The target is a phage tail assembly chaperone from Pseudoxanthomonas, or possibly one domain of it. Its binding site combines helices, which present both charged and hydrophobic side chains, with a largely nonpolar loop at the C-terminus.

Target sequence: MRISDLHPGDRFKADVTIPLIGASPTTRTLTFRYRDKPALKLFVEKMEQLDDLQMVQEVVLGWDLEDEFTPENIRTFLDHVPEAALCILRTYMRESGLKVPANI

The starting design is a helical minibinder of 78 residues: MSKEERYELFKRRLYAFRRRNVRLIRERGGSEEDIEEVKDIVVDLIVYYIVEGGEEVEEKIDEKMEEVAEELRRRLSQ

Backbone model:
């Protein structure tokens, strides 16, 4: 095993469970952009300047929906599913491996 | 206020805390190491809030912010 074998690559897949109004929650597989720890910290700083659509475009590279992955379709998805952006961001942060500091 | 509005407002407080303390360190002649430490702590708090959220977590974060502010006042005084 080499150090390069420990590198996760430029992307990873993870499941996001999203509550739906008037229906059971749905789980979708999204493809996320991999960020190493320094890049993830810079992204957290950048996030203050991003709206939900911009944030999703920064962290998600694809999805398992039948609709094409485009800015227009992402906007439609976020408009229909109000909690989607938070669920996506929460999954991204959890899966990207930043940990809660021990002294909290 | 809605749950979403509360979440966004609390996140804004964390970013503002970061900016305010970085500015204070620079104005008072603090070190670049002090600046990086504050940035790292606040990034960790923002991630913690995103992942966990909720009023109990907000209280823990508020306590930590007070600790950080008190420590900075001490360092920058002497």
């Amino acid at each position: 095993m080499r150090i390069s074998d420990l590198h996760p690559g430029d992307r990873f897949k993870a499941d996001v469970t999203i509550p739906l109004i008037g229906a059971s929650p749905t789980t979708r597989t999204l493809t996320f952009r991999y960020r190493d720890k320094p890049a993830l910290k810079l992204f957290v700083e950048k996030m203050e300047q991003l709206d939900d659509l911009q944030m999703v475009q920064e962290v998600v590279l694809g999805w398992d929906l039948e609709d094409e992955f485009t800015p227009e379709n992402i906007r439609t998805f976020l408009d229909h599913v109000p909690e989607a952006a938070l669920c996506i961001l929460r999954t991204y942060m959890r899966e990207s491996g930043l940990k809660v500091p021990a002294n909290i | 206020m809605s749950k979403e509005e509360r979440y966004e407002l609390f996140k804004r407080r964390l970013y503002a805390f970061r900016r305010r303390n970085v500015r204070l360190i620079r104005e008072r002649g603090g070190s670049e190491e002090d600046i990086e430490e504050v940035k790292d702590i606040v990034v960790d708090l923002i991630v913690y809030y995103i992942v966990e959220g909720g009023e109990e977590v907000e209280e823990k974060i508020d306590e930590k912010m007070e600790e950080v502010a008190e420590e900075l006042r001490r360092r920058l005084s002497q």

Every structure and every effect on binding described here is predicted by computation, not measured. Each design is made from, and compared with, the best one so far, called the parent.

Problem: What does Y15R/V47E/V51A do to the starting design?

Solution: Computed binding goes down sharply, and the mutations are dropped. In the parent, Y15 on helix 1 hydrogen bonds to the backbone of target V44 and rests against target E48. On binder helix 2, V47 meets target M93 and L98, while V51 meets target M93 and R94. The mutant cannot be placed reliably, so its contacts are unknown. Putting a charge against a hydrophobic patch is a plausible cost, but no single mutation can be blamed.

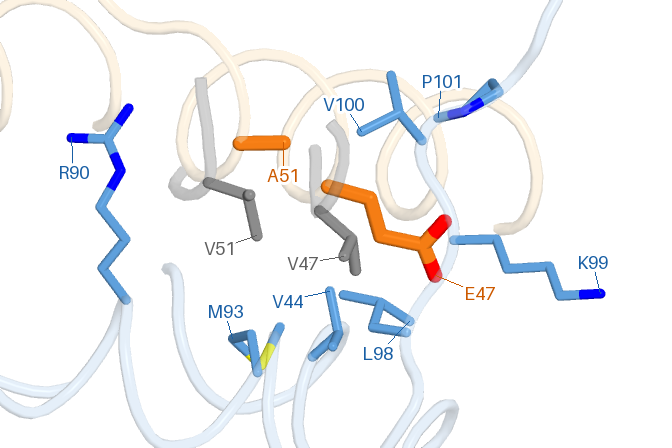
V47E and V51A near target M93, L98 and V100, with old side chains in gray, new ones in orange and target residues in blue. These views use one predicted model apiece and draw its polar contacts as dashes; some don't hold up in repeat predictions, and the text doesn't count them.

Problem: How does V51I, which adds a carbon on helix 2, fare?

Solution: It is predicted to be harmless but brings no gain, so the parent stays. Binder I51 still lies against target M93 and R94, reaches target V100, and adds a hydrogen bond from its backbone to target R90. Meanwhile binder V47 loses target M93, so the gains and losses may cancel.

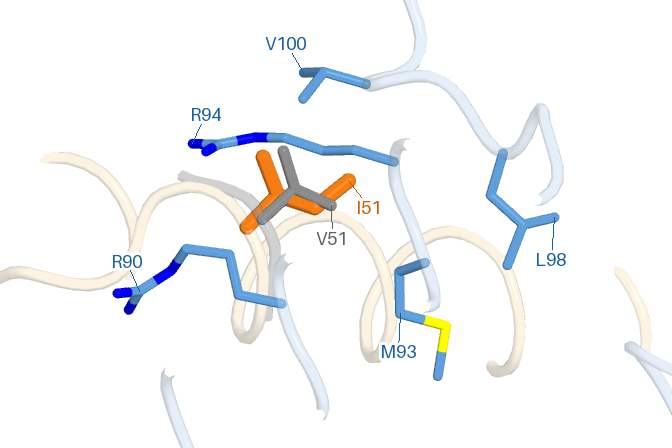
V51I among target R90, M93, R94 and V100.

Problem: What follows from E4K/Y7F/Y15L, all on helix 1?

Solution: The combination is predicted to be harmful and is not kept. Binder K4 gains a salt bridge to target D52, and binder F7 covers target L86 as the tyrosine did. Binder L15 still touches target E48, but has no hydroxyl to bond to the backbone of target V44. The salt bridge from binder R19 to target E48 also disappears. These losses may outweigh the new pairing.

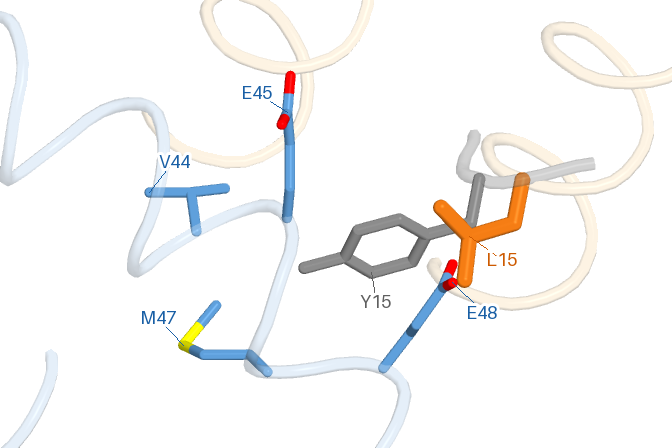
Y15L beside target V44, E45, M47 and E48.

Problem: How does the binder respond to Y15R/R18I/D40Q?

Solution: Computed binding goes down, leaving the parent in place. Binder R15 hydrogen bonds to the target backbone at E48 instead of V44. Binder I18 cannot keep the salt bridge to target E45, and binder Q40 holds target K41 by a hydrogen bond in place of a charge pair. New contacts appear on helix 1, but helix 2 loses packing against target K41 and I104, suggesting a shifted and poorer fit.

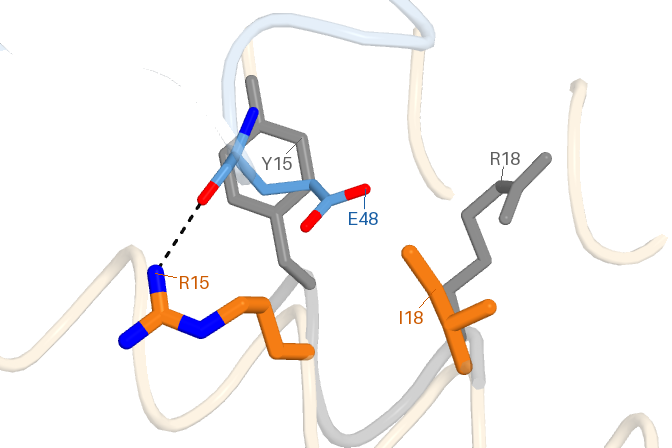
Y15R and R18I near target E48, with the old binder overlaid on the new pose.

Problem: Does E71Q on helix 3 make a difference?

Solution: Computed binding holds steady, and the parent is retained. Neither side chain makes lasting contact with the target, which probably explains why removing the charge matters little. Binder V51 stops packing against target R94 at no evident cost.

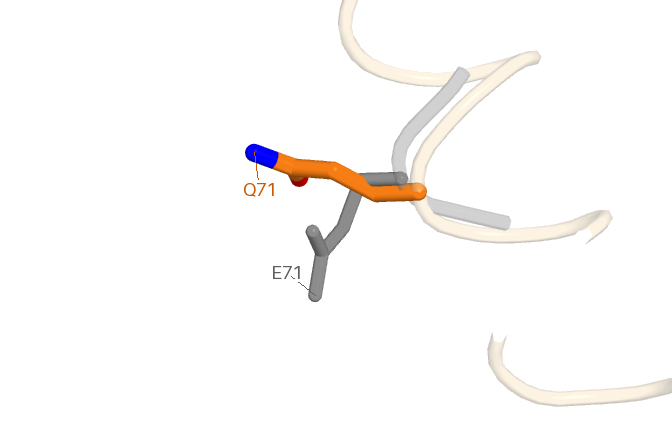
E71Q, with no target residue near enough to be shown.

Problem: What is the effect of Y7R on helix 1?

Solution: The mutation is predicted to be harmless, though it is not adopted. Arginine's long stem takes over the ring's contact with target L86, and its tip pairs with target E83. Binder V51 loses packing against target M93 and R94, which may offset that salt bridge.

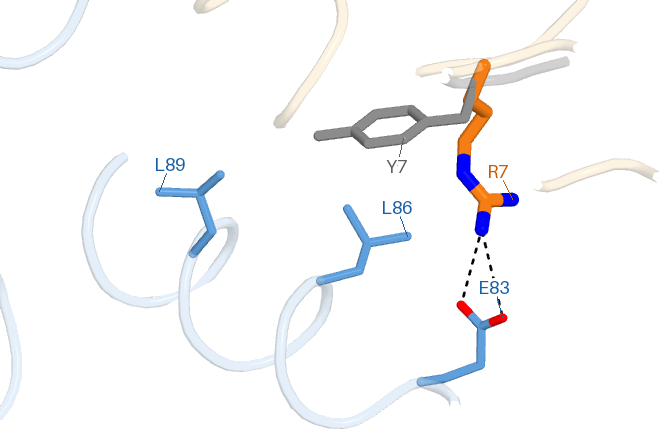
Y7R with target E83, L86 and L89.

Problem: What happens when E4R reverses a charge on helix 1?

Solution: Computed binding goes up, and this design becomes the parent. Binder E4 has no stable partner, whereas R4 forms a salt bridge with target D52. The mutation is made alone, so the gain belongs to it, most likely because a positive side chain suits this acidic spot better than a negative one. The earlier lysine makes the same pairing, but its companion mutations may mask any benefit.

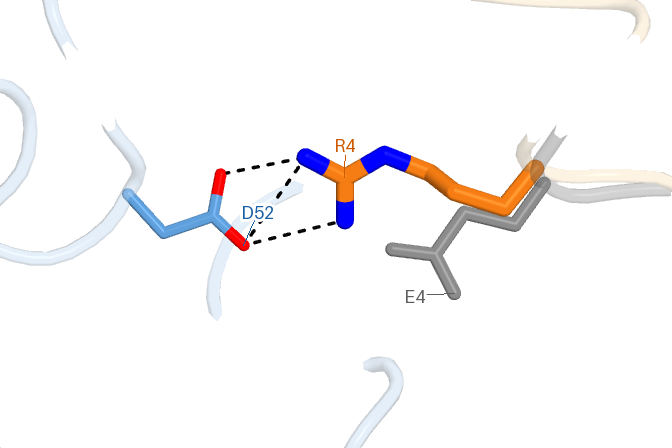
E4R next to target D52.

Problem: With E4R carried forward, what does K60D on helix 3 do?

Solution: This reversal is predicted to be harmful and is discarded. Binder K60 lies against I104, the target's last residue, which the shorter aspartate hardly reaches. Binder V47 also loses target M93, and binder E8 sits close to the like charge of target D52. Lysine's long hydrocarbon stem probably helps support the end of the target loop.

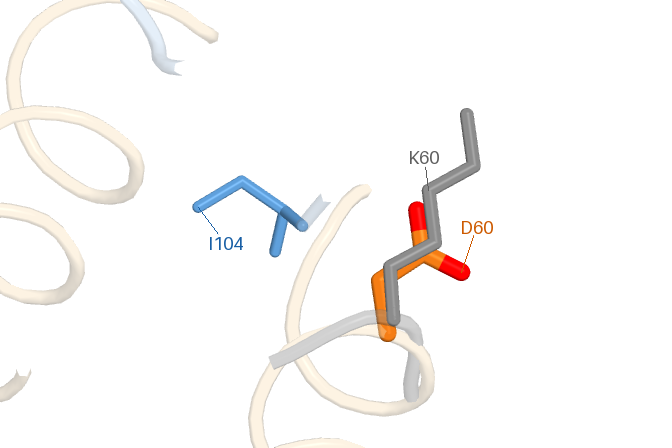
K60D next to target I104.

Problem: How does R18L/I46V/Y48F compare with the parent?

Solution: Computed binding goes down, so the set is left behind. Binder R18 only grazes target E45 and E48 in this parent, and L18 has no steady partner. Binder V46 still meets target V44, though with a smaller side chain. Binder F48 keeps target V100 and I104 but loses P101. Looser packing along helix 2 may be responsible, although the contacts single out no mutation.

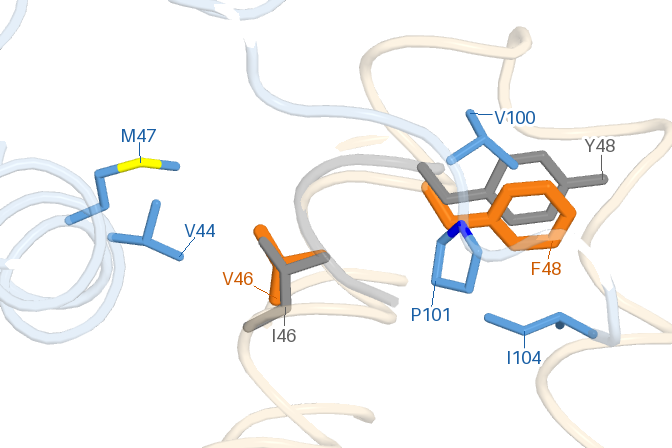
Y48F and I46V with target V44, V100, P101 and I104.

Problem: What comes of I35V/D44A/K64R?

Solution: Together they are predicted to be harmless, and the parent stands. Binder position 35 makes no steady target contact either way, and position 64 gives up only a glancing touch on target N103. Binder A44 has less contact with target P101 than D44 does, so that packing seems dispensable.

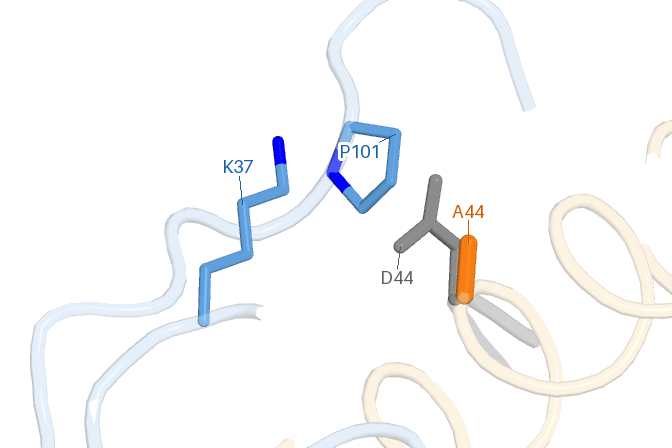
D44A near target K37 and P101.

Problem: Where does Y7R/D44G/K60R lead?

Solution: Computed binding stays about level, and nothing is carried forward. Binder R7 again pairs with target E83 while covering L86, and binder G44 only brushes target V100 and P101. Binder R60 preserves the contact with target I104, consistent with a preference for a long, positive side chain there.

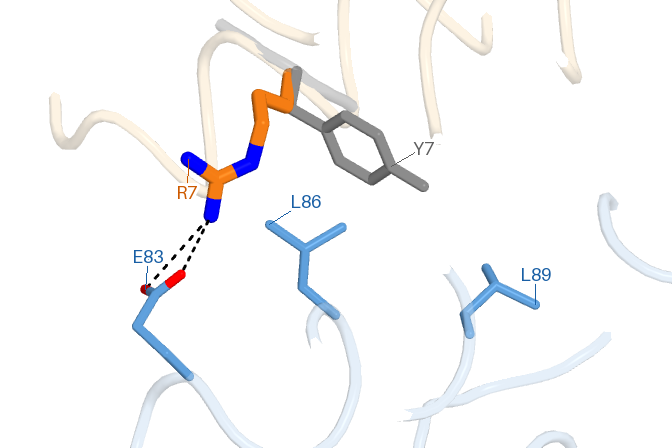
Y7R beside target E83, L86 and L89.

Problem: What does V51I do now that the parent carries E4R?

Solution: Once more it is predicted to be harmless, without displacing the parent. Binder V51 touches target R94 and hydrogen bonds through its backbone to target R90. Isoleucine loses that bond but packs against target M93 as well as R94, apparently an even trade.

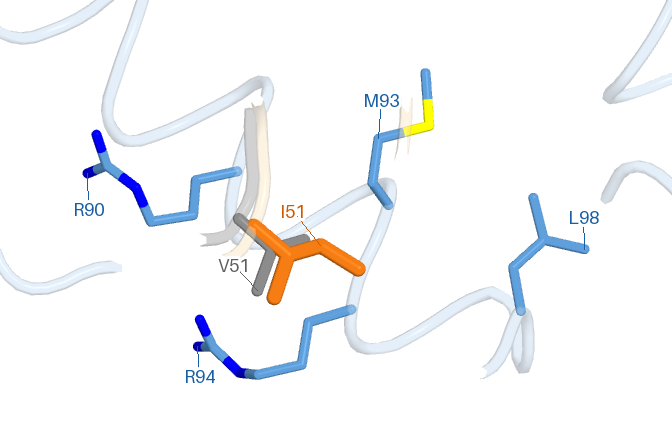
V51I with target R90, M93, R94 and L98.

Problem: And what about K11M/R18M/V51I?

Solution: The trio is predicted to be helpful and gives the new parent. Binder I51 sits against target M93 and R94, binder M11 just grazes target M47, and binder M18 has no lasting contact. Elsewhere, binder K39 gains a salt bridge to target E45, while binder I50 loses its backbone hydrogen bond to target R90. Since V51I alone is neutral, the methionines probably contribute, perhaps indirectly, but their own contacts do not explain the gain.

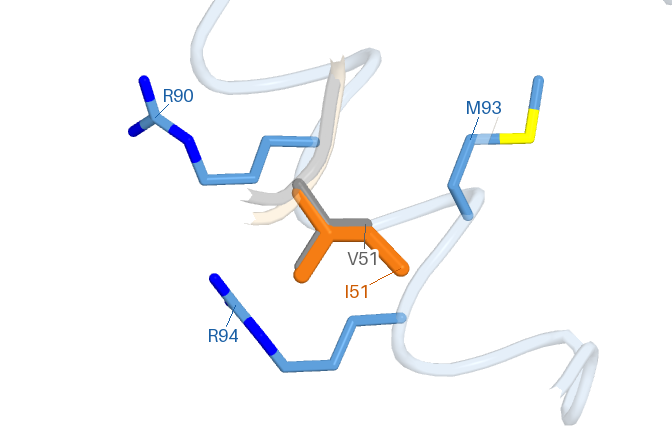
V51I beside target R90, M93 and R94.

Problem: How does E36P/I50L/I51A, all on helix 2, affect this parent?

Solution: Computed binding goes down, and the mutations are set aside. Proline removes the salt bridge from binder E36 to target K41 and may strain the helix. Binder L50 keeps target L89 and M93 but trades packing on target R90 for a backbone hydrogen bond. Binder A51 scarcely reaches target M93 and R94. Any of these changes could contribute.

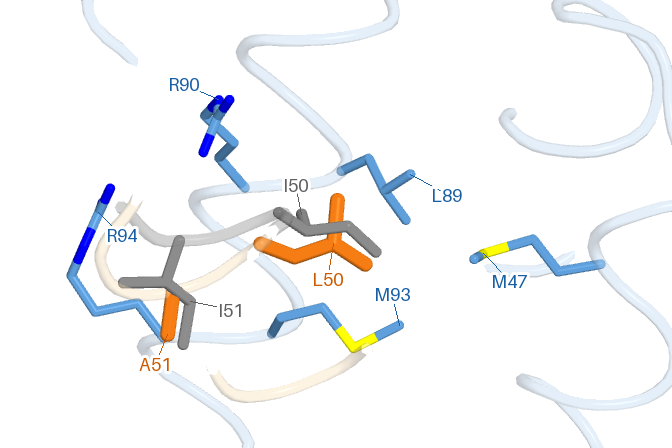
I50L and I51A among target L89, R90, M93 and R94.

Problem: What is the result of E36K/K39A/D44L?

Solution: It is predicted to be very harmful, so the parent remains. In the parent, binder E36 and K39 pair with target K41 and E45 respectively, and binder D44 rests on target P101. No dependable arrangement emerges for the mutant. A reasonable inference is that both charge pairs fail and binder K36 repels target K41, though the bulky leucine may also interfere.

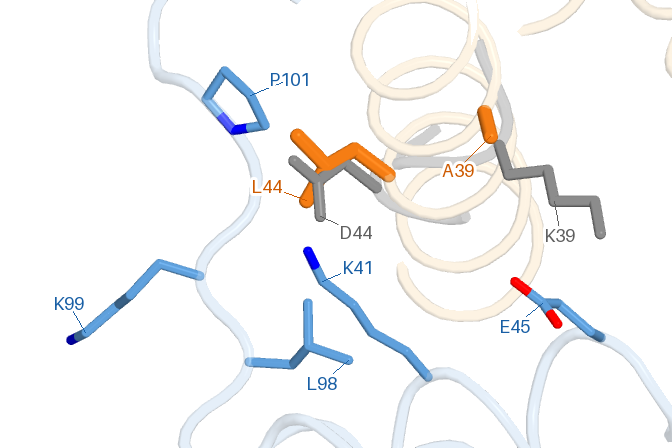
D44L and K39A near target K41, E45 and P101.

Problem: What if I51V restores the original valine?

Solution: Computed binding is essentially unchanged, and the parent keeps isoleucine. Valine also contacts target M93 and R94, and its backbone hydrogen bonds to target R90. Either branched side chain seems large enough for this spot.

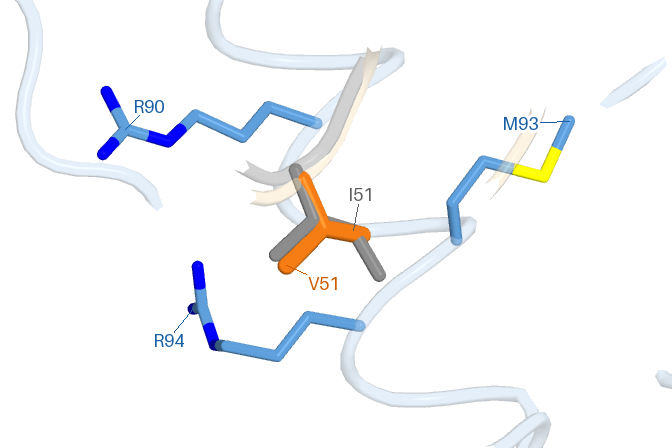
I51V with target R90, M93 and R94.

Problem: How does D40S on helix 2 turn out?

Solution: The swap is predicted to be harmless but is not taken up. Serine gives up the salt bridge to target K41, and binder E36 comes near the like charge of target E45. The bridge from binder D40 appears expendable, perhaps because binder E36 also pairs with target K41.

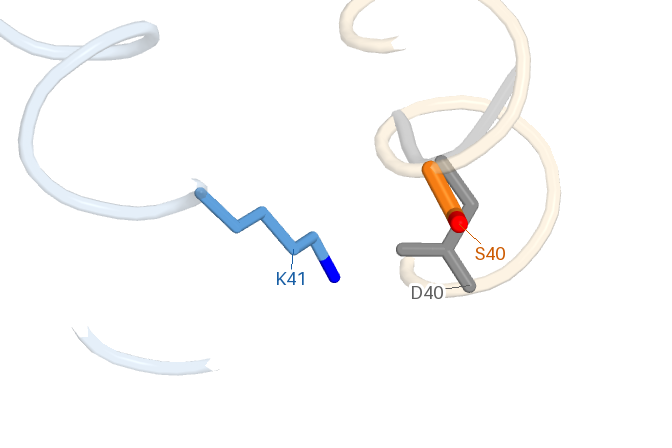
D40S next to target K41.

The best design overall carries E4R/K11M/R18M/V51I. Its computed binding is far better than that of the start, and its interface is modelled with confidence.

Final sequence: MSKRERYELFMRRLYAFMRRNVRLIRERGGSEEDIEEVKDIVVDLIVYYIIEGGEEVEEKIDEKMEEVAEELRRRLSQ

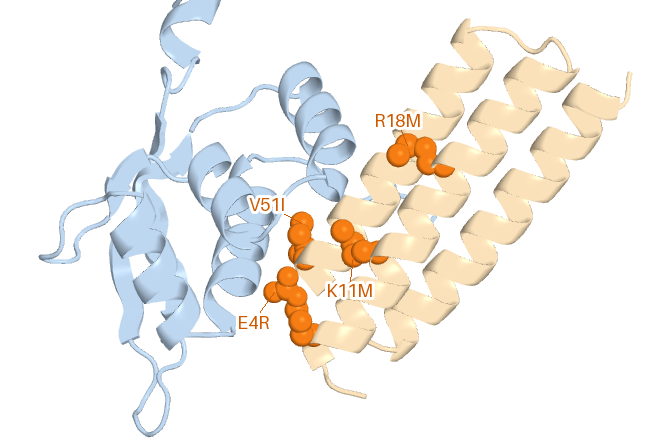
The final complex, with the target in pale blue, the binder in pale orange and side chains that differ from the start as orange spheres.

The predictions favor a hydrophobic face on binder helix 2. Binder V43 and I46 cover target V44, binder V47, I50 and I51 surround target M93, and binder L45 and Y48 meet the target loop around I104. At binder position 51, valine and isoleucine serve equally, while alanine appears only in poorer designs, as does a charge at position 47.

Around that face, the predictions favor complementary charges. The clearest case is binder R4 opposite target D52, joined by binder R19, E36 and K39 opposite target E48, K41 and E45. Binder position 60 suits a long lysine or arginine against target I104, and aspartate there is best avoided. Tyrosine looks worth keeping at binder position 15 for its hydrogen bond to the target backbone, and proline or lysine at position 36 looks risky, though both lessons rest on combined mutations. There is more predicted freedom at binder positions 7, 40 and 44, which accept arginine, serine and a small residue respectively.